# Binding the cysteine loop of a DUF542 protein

A cysteine, the second of an adjacent pair, stood at the centre of the site on the target, a DUF542 domain-containing protein from Elusimicrobiota bacterium. An 82-residue minibinder was edited against this cysteine's loop and the helices around it. All structures and binding effects here were computed, and none was measured.

Target sequence: MVNEKEEPTLELTVLETLERWPAARAVLVARGLDLCCGGVHPVGMAARAHGVDPEALLAELRSAASDGRV

Starting binder: SGRALKELEAYFKEARKEFKTDKEFGRWKFKKLVEMHREAGLMSKTSQRWAKEFLEKYGDDPELMLKQAKIALETLAEQLDN

The two are predicted to dock like this:
């Protein structure tokens, strides 16, 4: 694998996720994640802190990210 | 569309001139954007806590401060342009 960030994970930070997959911003906002302030936190931590199911969020993030492969 | 983004970007570009360093500007820009989110009613209780923690831990890191501020600016602009 030559691409270190080929799909979203719960361990990547919010900032890393947005840098690699800009489409993730709309997904995160729709789920109620406040993007002003939490960019250094892993996506899974951010989801739990906002009362969002991390696995459901991850599935949506991966779906949005895969649109860029076509 | 895109009007709020252009206006916010212009505001902060002009404001940069009042600061000697990227460190001072980055810290100020982040704090200003947090204030704008709060005044717009867009801040959760989690984000209020995270804003304080982020500033305390990373306030002297201009690269990270400016990266976080950029995302905050873009998100605020999107909410204002809807």
């Amino acid at each position: 694998m030559v691409n270190e960030k080929e799909e979203p994970t719960l361990e990547l930070t919010v900032l890393e996720t947005l840098e690699r997959w800009p489409a993730a911003r709309a997904v995160l906002v729709a789920r109620g994640l406040d993007l002003c302030c939490g960019g250094v936190h892993p996506v899974g931590m951010a989801a739990r802190a906002h009362g969002v199911d991390p696995e459901a969020l991850l599935a949506e993030l991966r779906s949005a990210a895969s649109d860029g492969r076509v | 569309s895109g009007r709020a983004l252009k206006e916010l970007e212009a505001y902060f570009k002009e404001a940069r001139k009042e600061f000697k360093t990227d460190k001072e500007f980055g810290r100020w820009k982040f704090k200003k954007l947090v204030e704008m989110h709060r005044e717009a009613g867009l801040m959760s209780k989690t984000s209020q806590r995270w804003a304080k923690e982020f500033l305390e831990k990373y306030g002297d890191d201009p690269e990270l401060m400016l990266k976080q501020a950029k995302i905050a600016l873009e998100t605020l602009a999107e909410q204002l342009d809807n």

Each step edited the template, meaning the best binder so far.

## Helices 3 and 4 around the target loop

Step 1 checked L to E at position 5 and T to V at position 46 in silico, and the pair looked like a large downgrade. Binder L5, in helix 1, had no steady target contact, while T46, in helix 3, had hydrogen-bonded to the backbone of target A49. The variant could not be placed reliably on the target, and neither edit could be singled out.

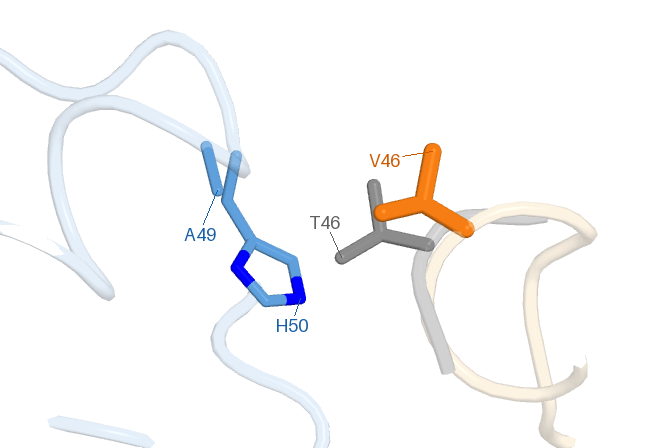
T to V at position 46, overlaid on the earlier pose near target A49 and H50, with the old side chain gray, the new one orange and target residues blue. Only one of the repeated predictions is pictured each time, with dashes for its possible hydrogen bonds; the description keeps to bonds found in a majority of the models.

Step 2, A to F at position 51 with F to Y at position 54, was predicted to reduce affinity sharply. These helix 3 residues had rested against target C37 and V40, respectively. No dependable binding pose emerged. A ring in place of alanine may have crowded the loop, though that edit was not tried alone.

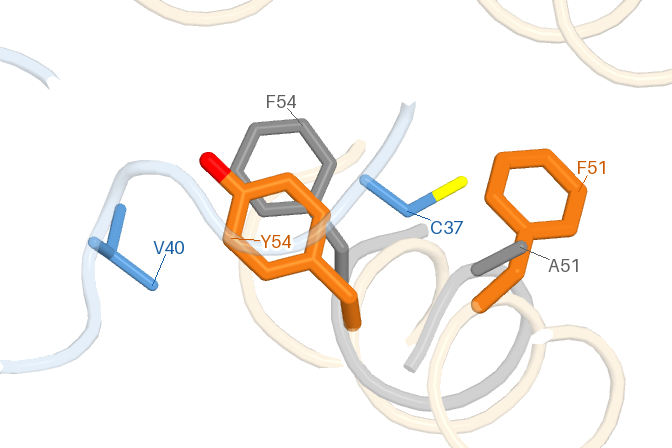
A to F at position 51 and F to Y at position 54, overlaid on the earlier pose near target C37 and V40.

In step 3, F to Y at position 54 and L to A at position 64 greatly lowered predicted binding. Binder F54 and helix 4's L64 had both touched target V40, and the variant's placement was uncertain. Adding a hydroxyl while trimming a leucine plausibly spoiled the nonpolar surroundings of that valine.

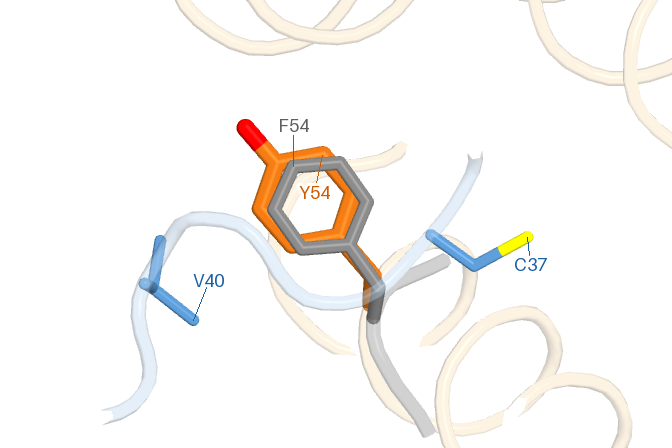
F to Y at position 54, with target C37 and V40.

With K to Y at position 67 and Q to M at position 68 in step 4, the modelled binder held the target far less firmly. In helix 4, K67 had touched target L15 and formed a salt bridge with E19. Binder Q68 had hydrogen-bonded to the backbone of target L35, C36 and G39. Methionine lacks the amide for that network, one possible reason no convincing complex formed.

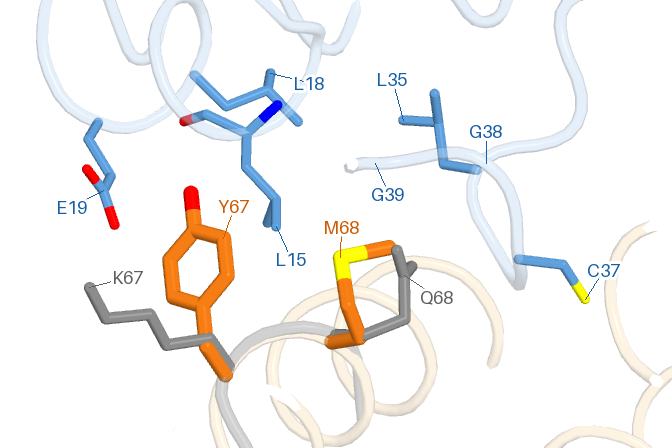
K to Y at position 67 and Q to M at position 68, overlaid on the earlier pose near target L15, E19, L35 and G39.

In silico, step 5's L to I at position 64 improved affinity over the template. Leucine had leaned on target V40, whereas isoleucine only grazed target L15. Elsewhere, binder loop residue S44 gained hydrogen bonds to target D34 and H50. The local contacts did not explain the gain, which may have come from a shift in seating. This variant replaced the starting design as the template.

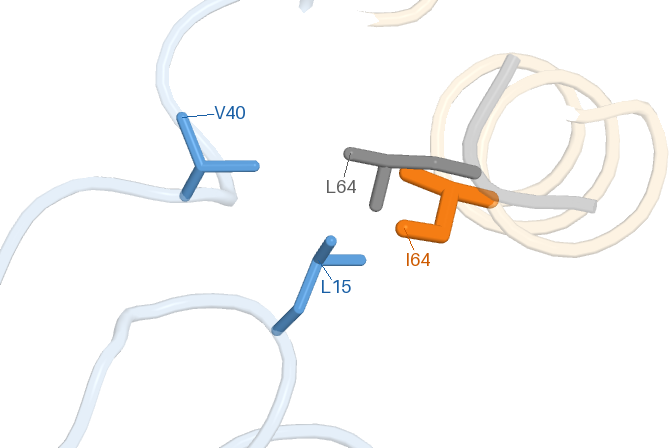
L to I at position 64, with target L15 and V40.

## The loop and its flanking helices

Step 6 checked W to E at position 50 in silico, and it looked like a major downgrade. This helix 3 tryptophan had spanned target C37, G38, H41, A46, A49 and H50. Glutamate kept only H41 and brought its negative charge near target D34, while binder S44 and S47 lost hydrogen bonds to target H50. Lost packing, perhaps compounded by repulsion, was the likely cost.

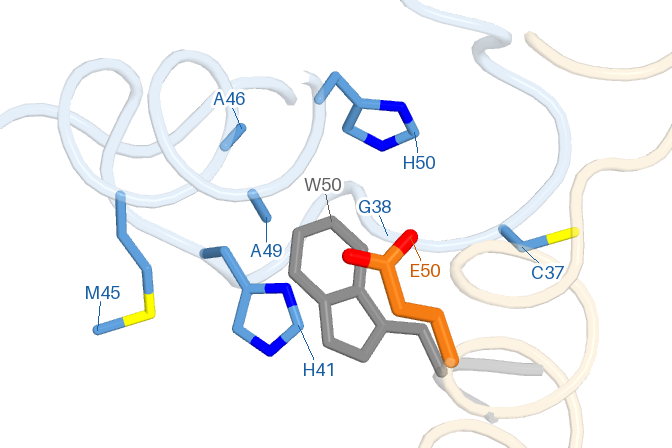
W to E at position 50, with target C37, G38, H41, A46, A49 and H50.

Step 7, E to K at position 74 with E to Y at position 78, was predicted to weaken affinity greatly. In helix 4, E74 had brushed target R25 and E78 had formed a salt bridge with it. The variant had no trustworthy pose. Removing both acids while placing a positive charge near the arginine may have made this patch repulsive.

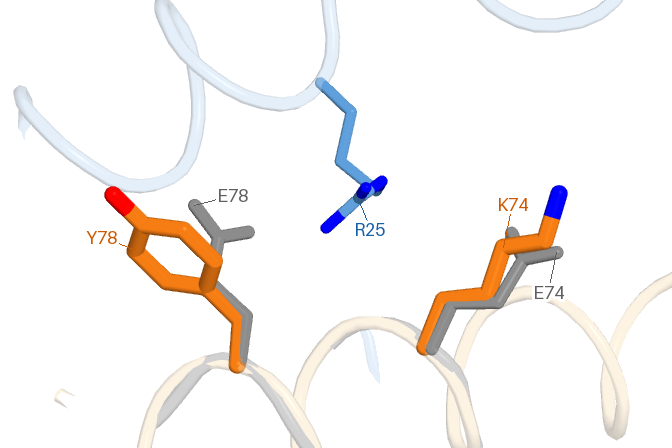
E to K at position 74 and E to Y at position 78, overlaid on the earlier pose near target R25.

In step 8, T to V at position 46 and E to Y at position 78 raised predicted binding. Valine settled against target A49 and H50, which threonine had only skimmed in the template. Tyrosine traded the salt bridge for packing against target R25, A26 and V29. Binder T75 gained a hydrogen bond to R25, and binder I64 reached target V40.

Broader nonpolar contact probably helped, and both edits were carried forward. Each had earlier appeared in a losing pair, suggesting that its partner or the surrounding design had mattered there.

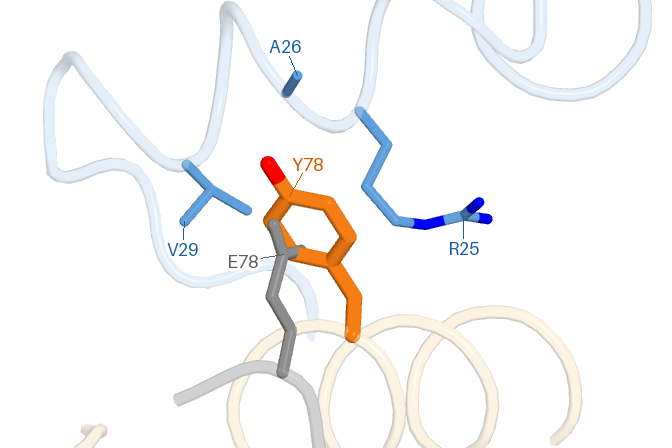
E to Y at position 78, with target R25, A26 and V29.

With W to F at position 28 and I to V at position 71 in step 9, the modelled binder held the target more firmly. Position 28, in helix 2, made no steady target contact before or after. In helix 4, valine kept isoleucine's contacts with target L15 and L18 but lost L35. The contacts did not account for the improvement. Both edits joined the template.

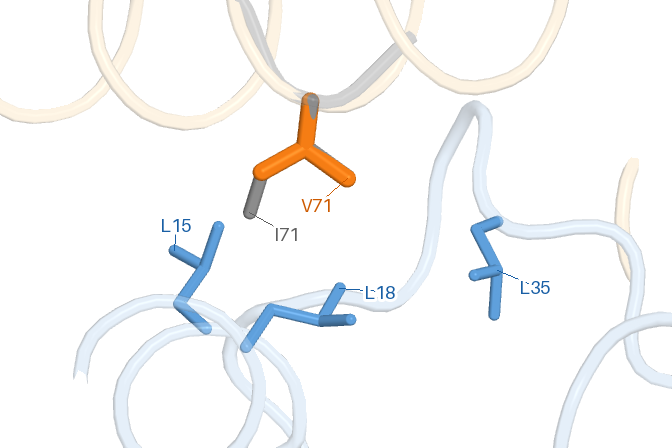
I to V at position 71, with target L15, L18 and L35.

In silico, affinity declined steeply with step 10's Y to K at position 58 and Q to N at position 68. Binder Y58, in helix 3, had covered target V40, whereas lysine found no steady partner. Asparagine, one carbon shorter than glutamine, kept the backbone hydrogen bond to target G39 but lost those to L35 and C36. Reach seemed important, although either edit could have caused the decline.

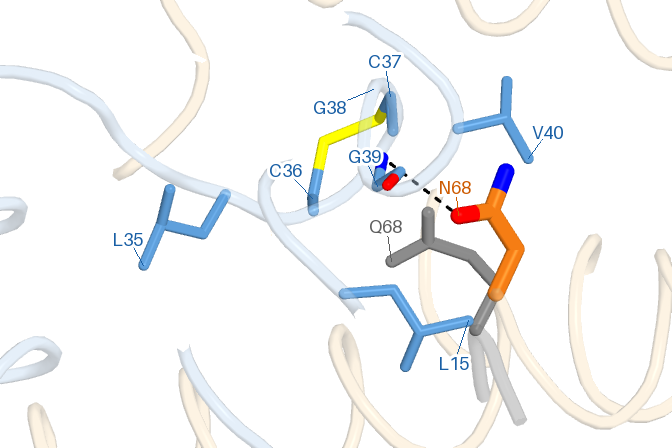
Q to N at position 68, with target L35, C36, C37 and G39.

Step 11 checked F to I at position 30 and Y to D at position 78 in silico, and the pair looked like a downgrade. Binder F30, in helix 2, had lightly touched target C36 and C37, and isoleucine lost that contact. Aspartate only grazed target R25, giving up tyrosine's packing. A complementary charge apparently could not offset the combined losses.

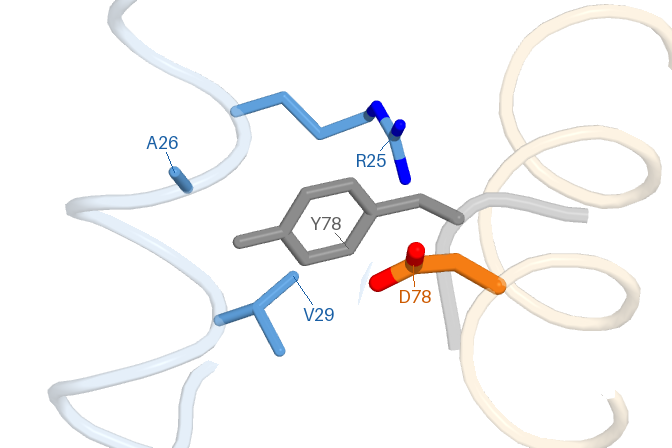
Y to D at position 78, with target R25, A26 and V29.

## Around the cysteine pair and target H50

Step 12, W to E at position 50 on the updated template, was predicted to reduce affinity severely. Of tryptophan's partners, glutamate retained only target C37, and binder I64 slipped off target V40. No charge clash appeared this time, so loss of the broad ring surface best explained both glutamate results.

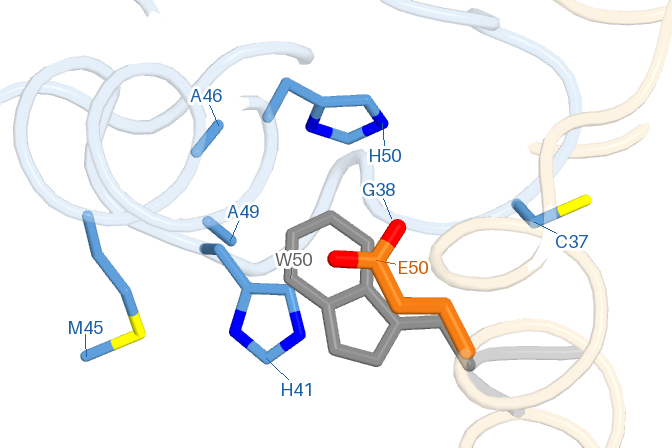
W to E at position 50, with target C37, G38, H41, A46, A49 and H50.

In step 13, L to N at position 42 and W to K at position 50 sharply lowered computed binding. Binder L42, in a loop, had just reached target D34, and the variant found no reliable pose. Lysine probably could not replace tryptophan's flat surface either, though the second edit clouded the comparison.

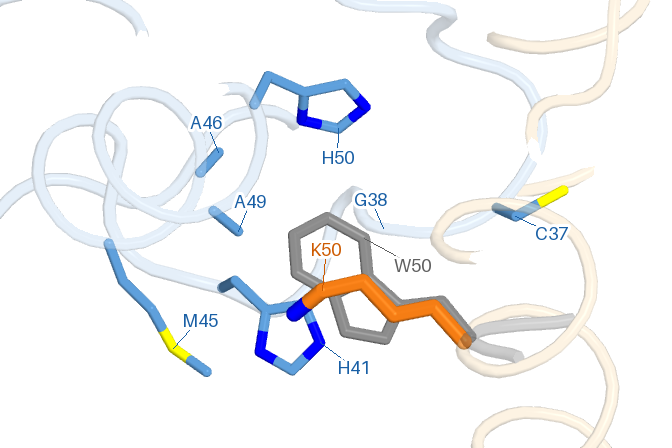
W to K at position 50, overlaid on the earlier pose near target C37, H41, A46 and H50.

With F to I at position 30 and T to D at position 75 in step 14, the modelled binder held the target much less firmly. Isoleucine again missed the cysteines. Aspartate, in helix 4, stayed against target L35 but lost threonine's hydrogen bond to R25, and binder S44 lost hydrogen bonds to target D34 and H50. A charge pressed against leucine may have been costly.

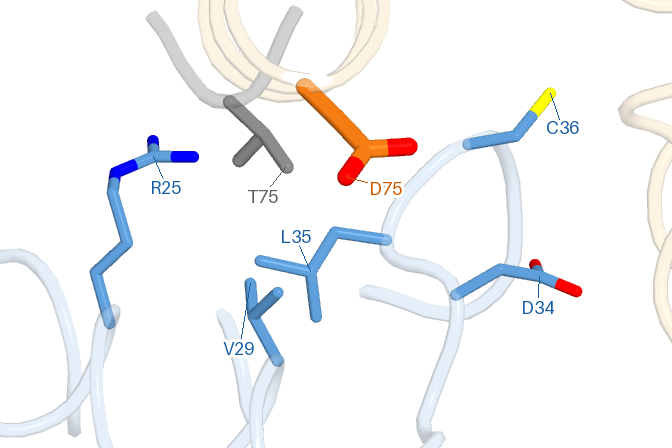
T to D at position 75, with target R25, V29, D34 and L35.

In silico, affinity fell far below the template's with step 15's L to K at position 42 and A to Y at position 72. Binder L42 had lain at the edge of target D34, and helix 4's A72 had sat against target C36. The new pose was uncertain, perhaps because tyrosine could not fit the alanine's space.

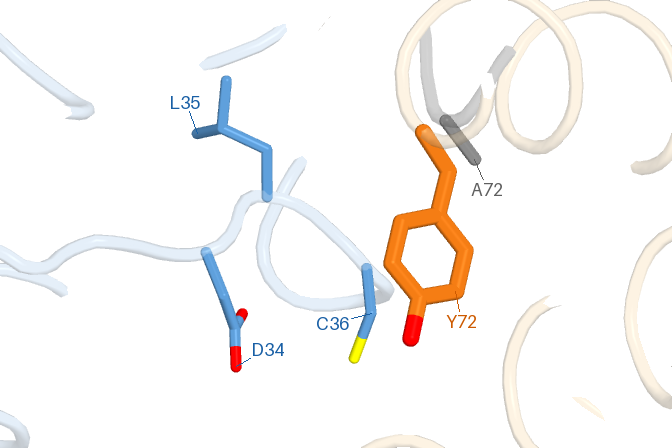
A to Y at position 72, with target D34, L35 and C36.

Step 16 checked V to L at position 46 and Q to W at position 79 in silico, and they looked like a severe downgrade. Binder V46 had fitted against target A49 and H50, while Q79, in helix 4, had skimmed target V29. Both edits added bulk, possibly too much, and no credible complex emerged.

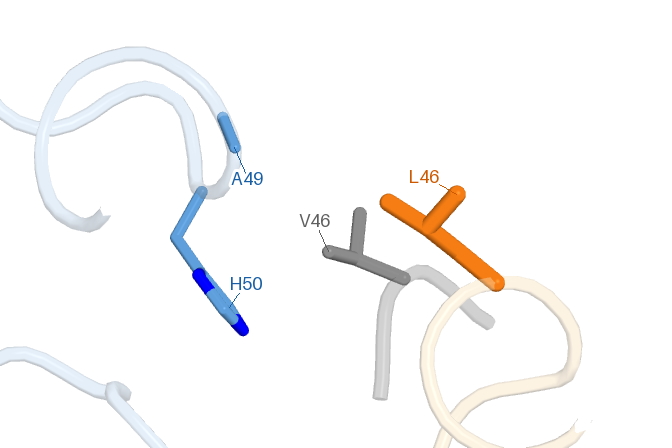
V to L at position 46, overlaid on the earlier pose near target A49 and H50.

Step 17, F to I at position 30 with A to V at position 51, was predicted to reduce affinity greatly. Isoleucine lost the light cysteine contacts. Valine still touched target C37, as alanine had, but binder S47 and W50 no longer did. As in step 2, extra bulk at position 51 may have pushed the loop away.

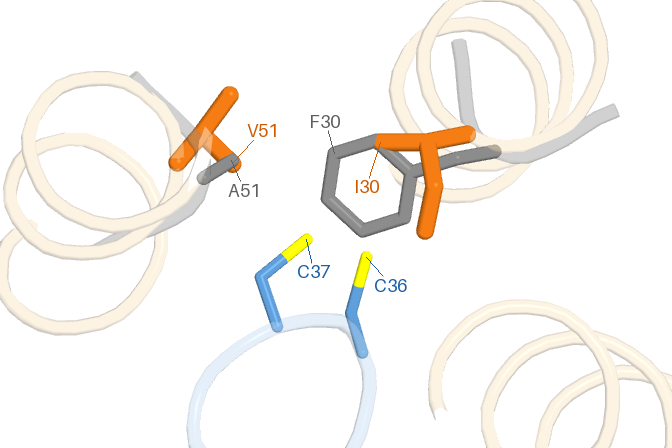
A to V at position 51 and F to I at position 30, with target C36 and C37.

## The whole interface

The best design came from step 9 and was predicted to bind far better than the start. It carried W to F at position 28, T to V at position 46, L to I at position 64, I to V at position 71 and E to Y at position 78.

Final binder: SGRALKELEAYFKEARKEFKTDKEFGRFKFKKLVEMHREAGLMSKVSQRWAKEFLEKYGDDPEIMLKQAKVALETLAYQLDN

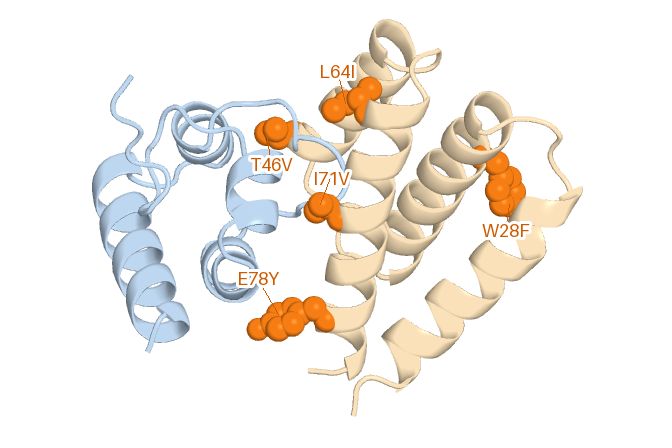
The final complex, with the target pale blue, the binder pale orange and side chains that differ from the start as orange spheres.

The predictions favored a binder with a broad aromatic, W50, across target C37 and its neighbors, and a long amide, Q68, reaching the loop backbone. They favored small residues at binder positions 51 and 72 against the cysteines, and F54, Y58 and I64 around target V40. On the flanks, the preferred design set compact valines at positions 46 and 71 and a tyrosine at 78 against the target helices, with hydrogen bonds from binder S44 and T75.

The predictions disfavored charge at position 50 most clearly. On the weaker evidence of paired edits, they also argued against bulk beside the cysteines, replacing binder F30 or Q68, and putting lysine or a short acid near target R25.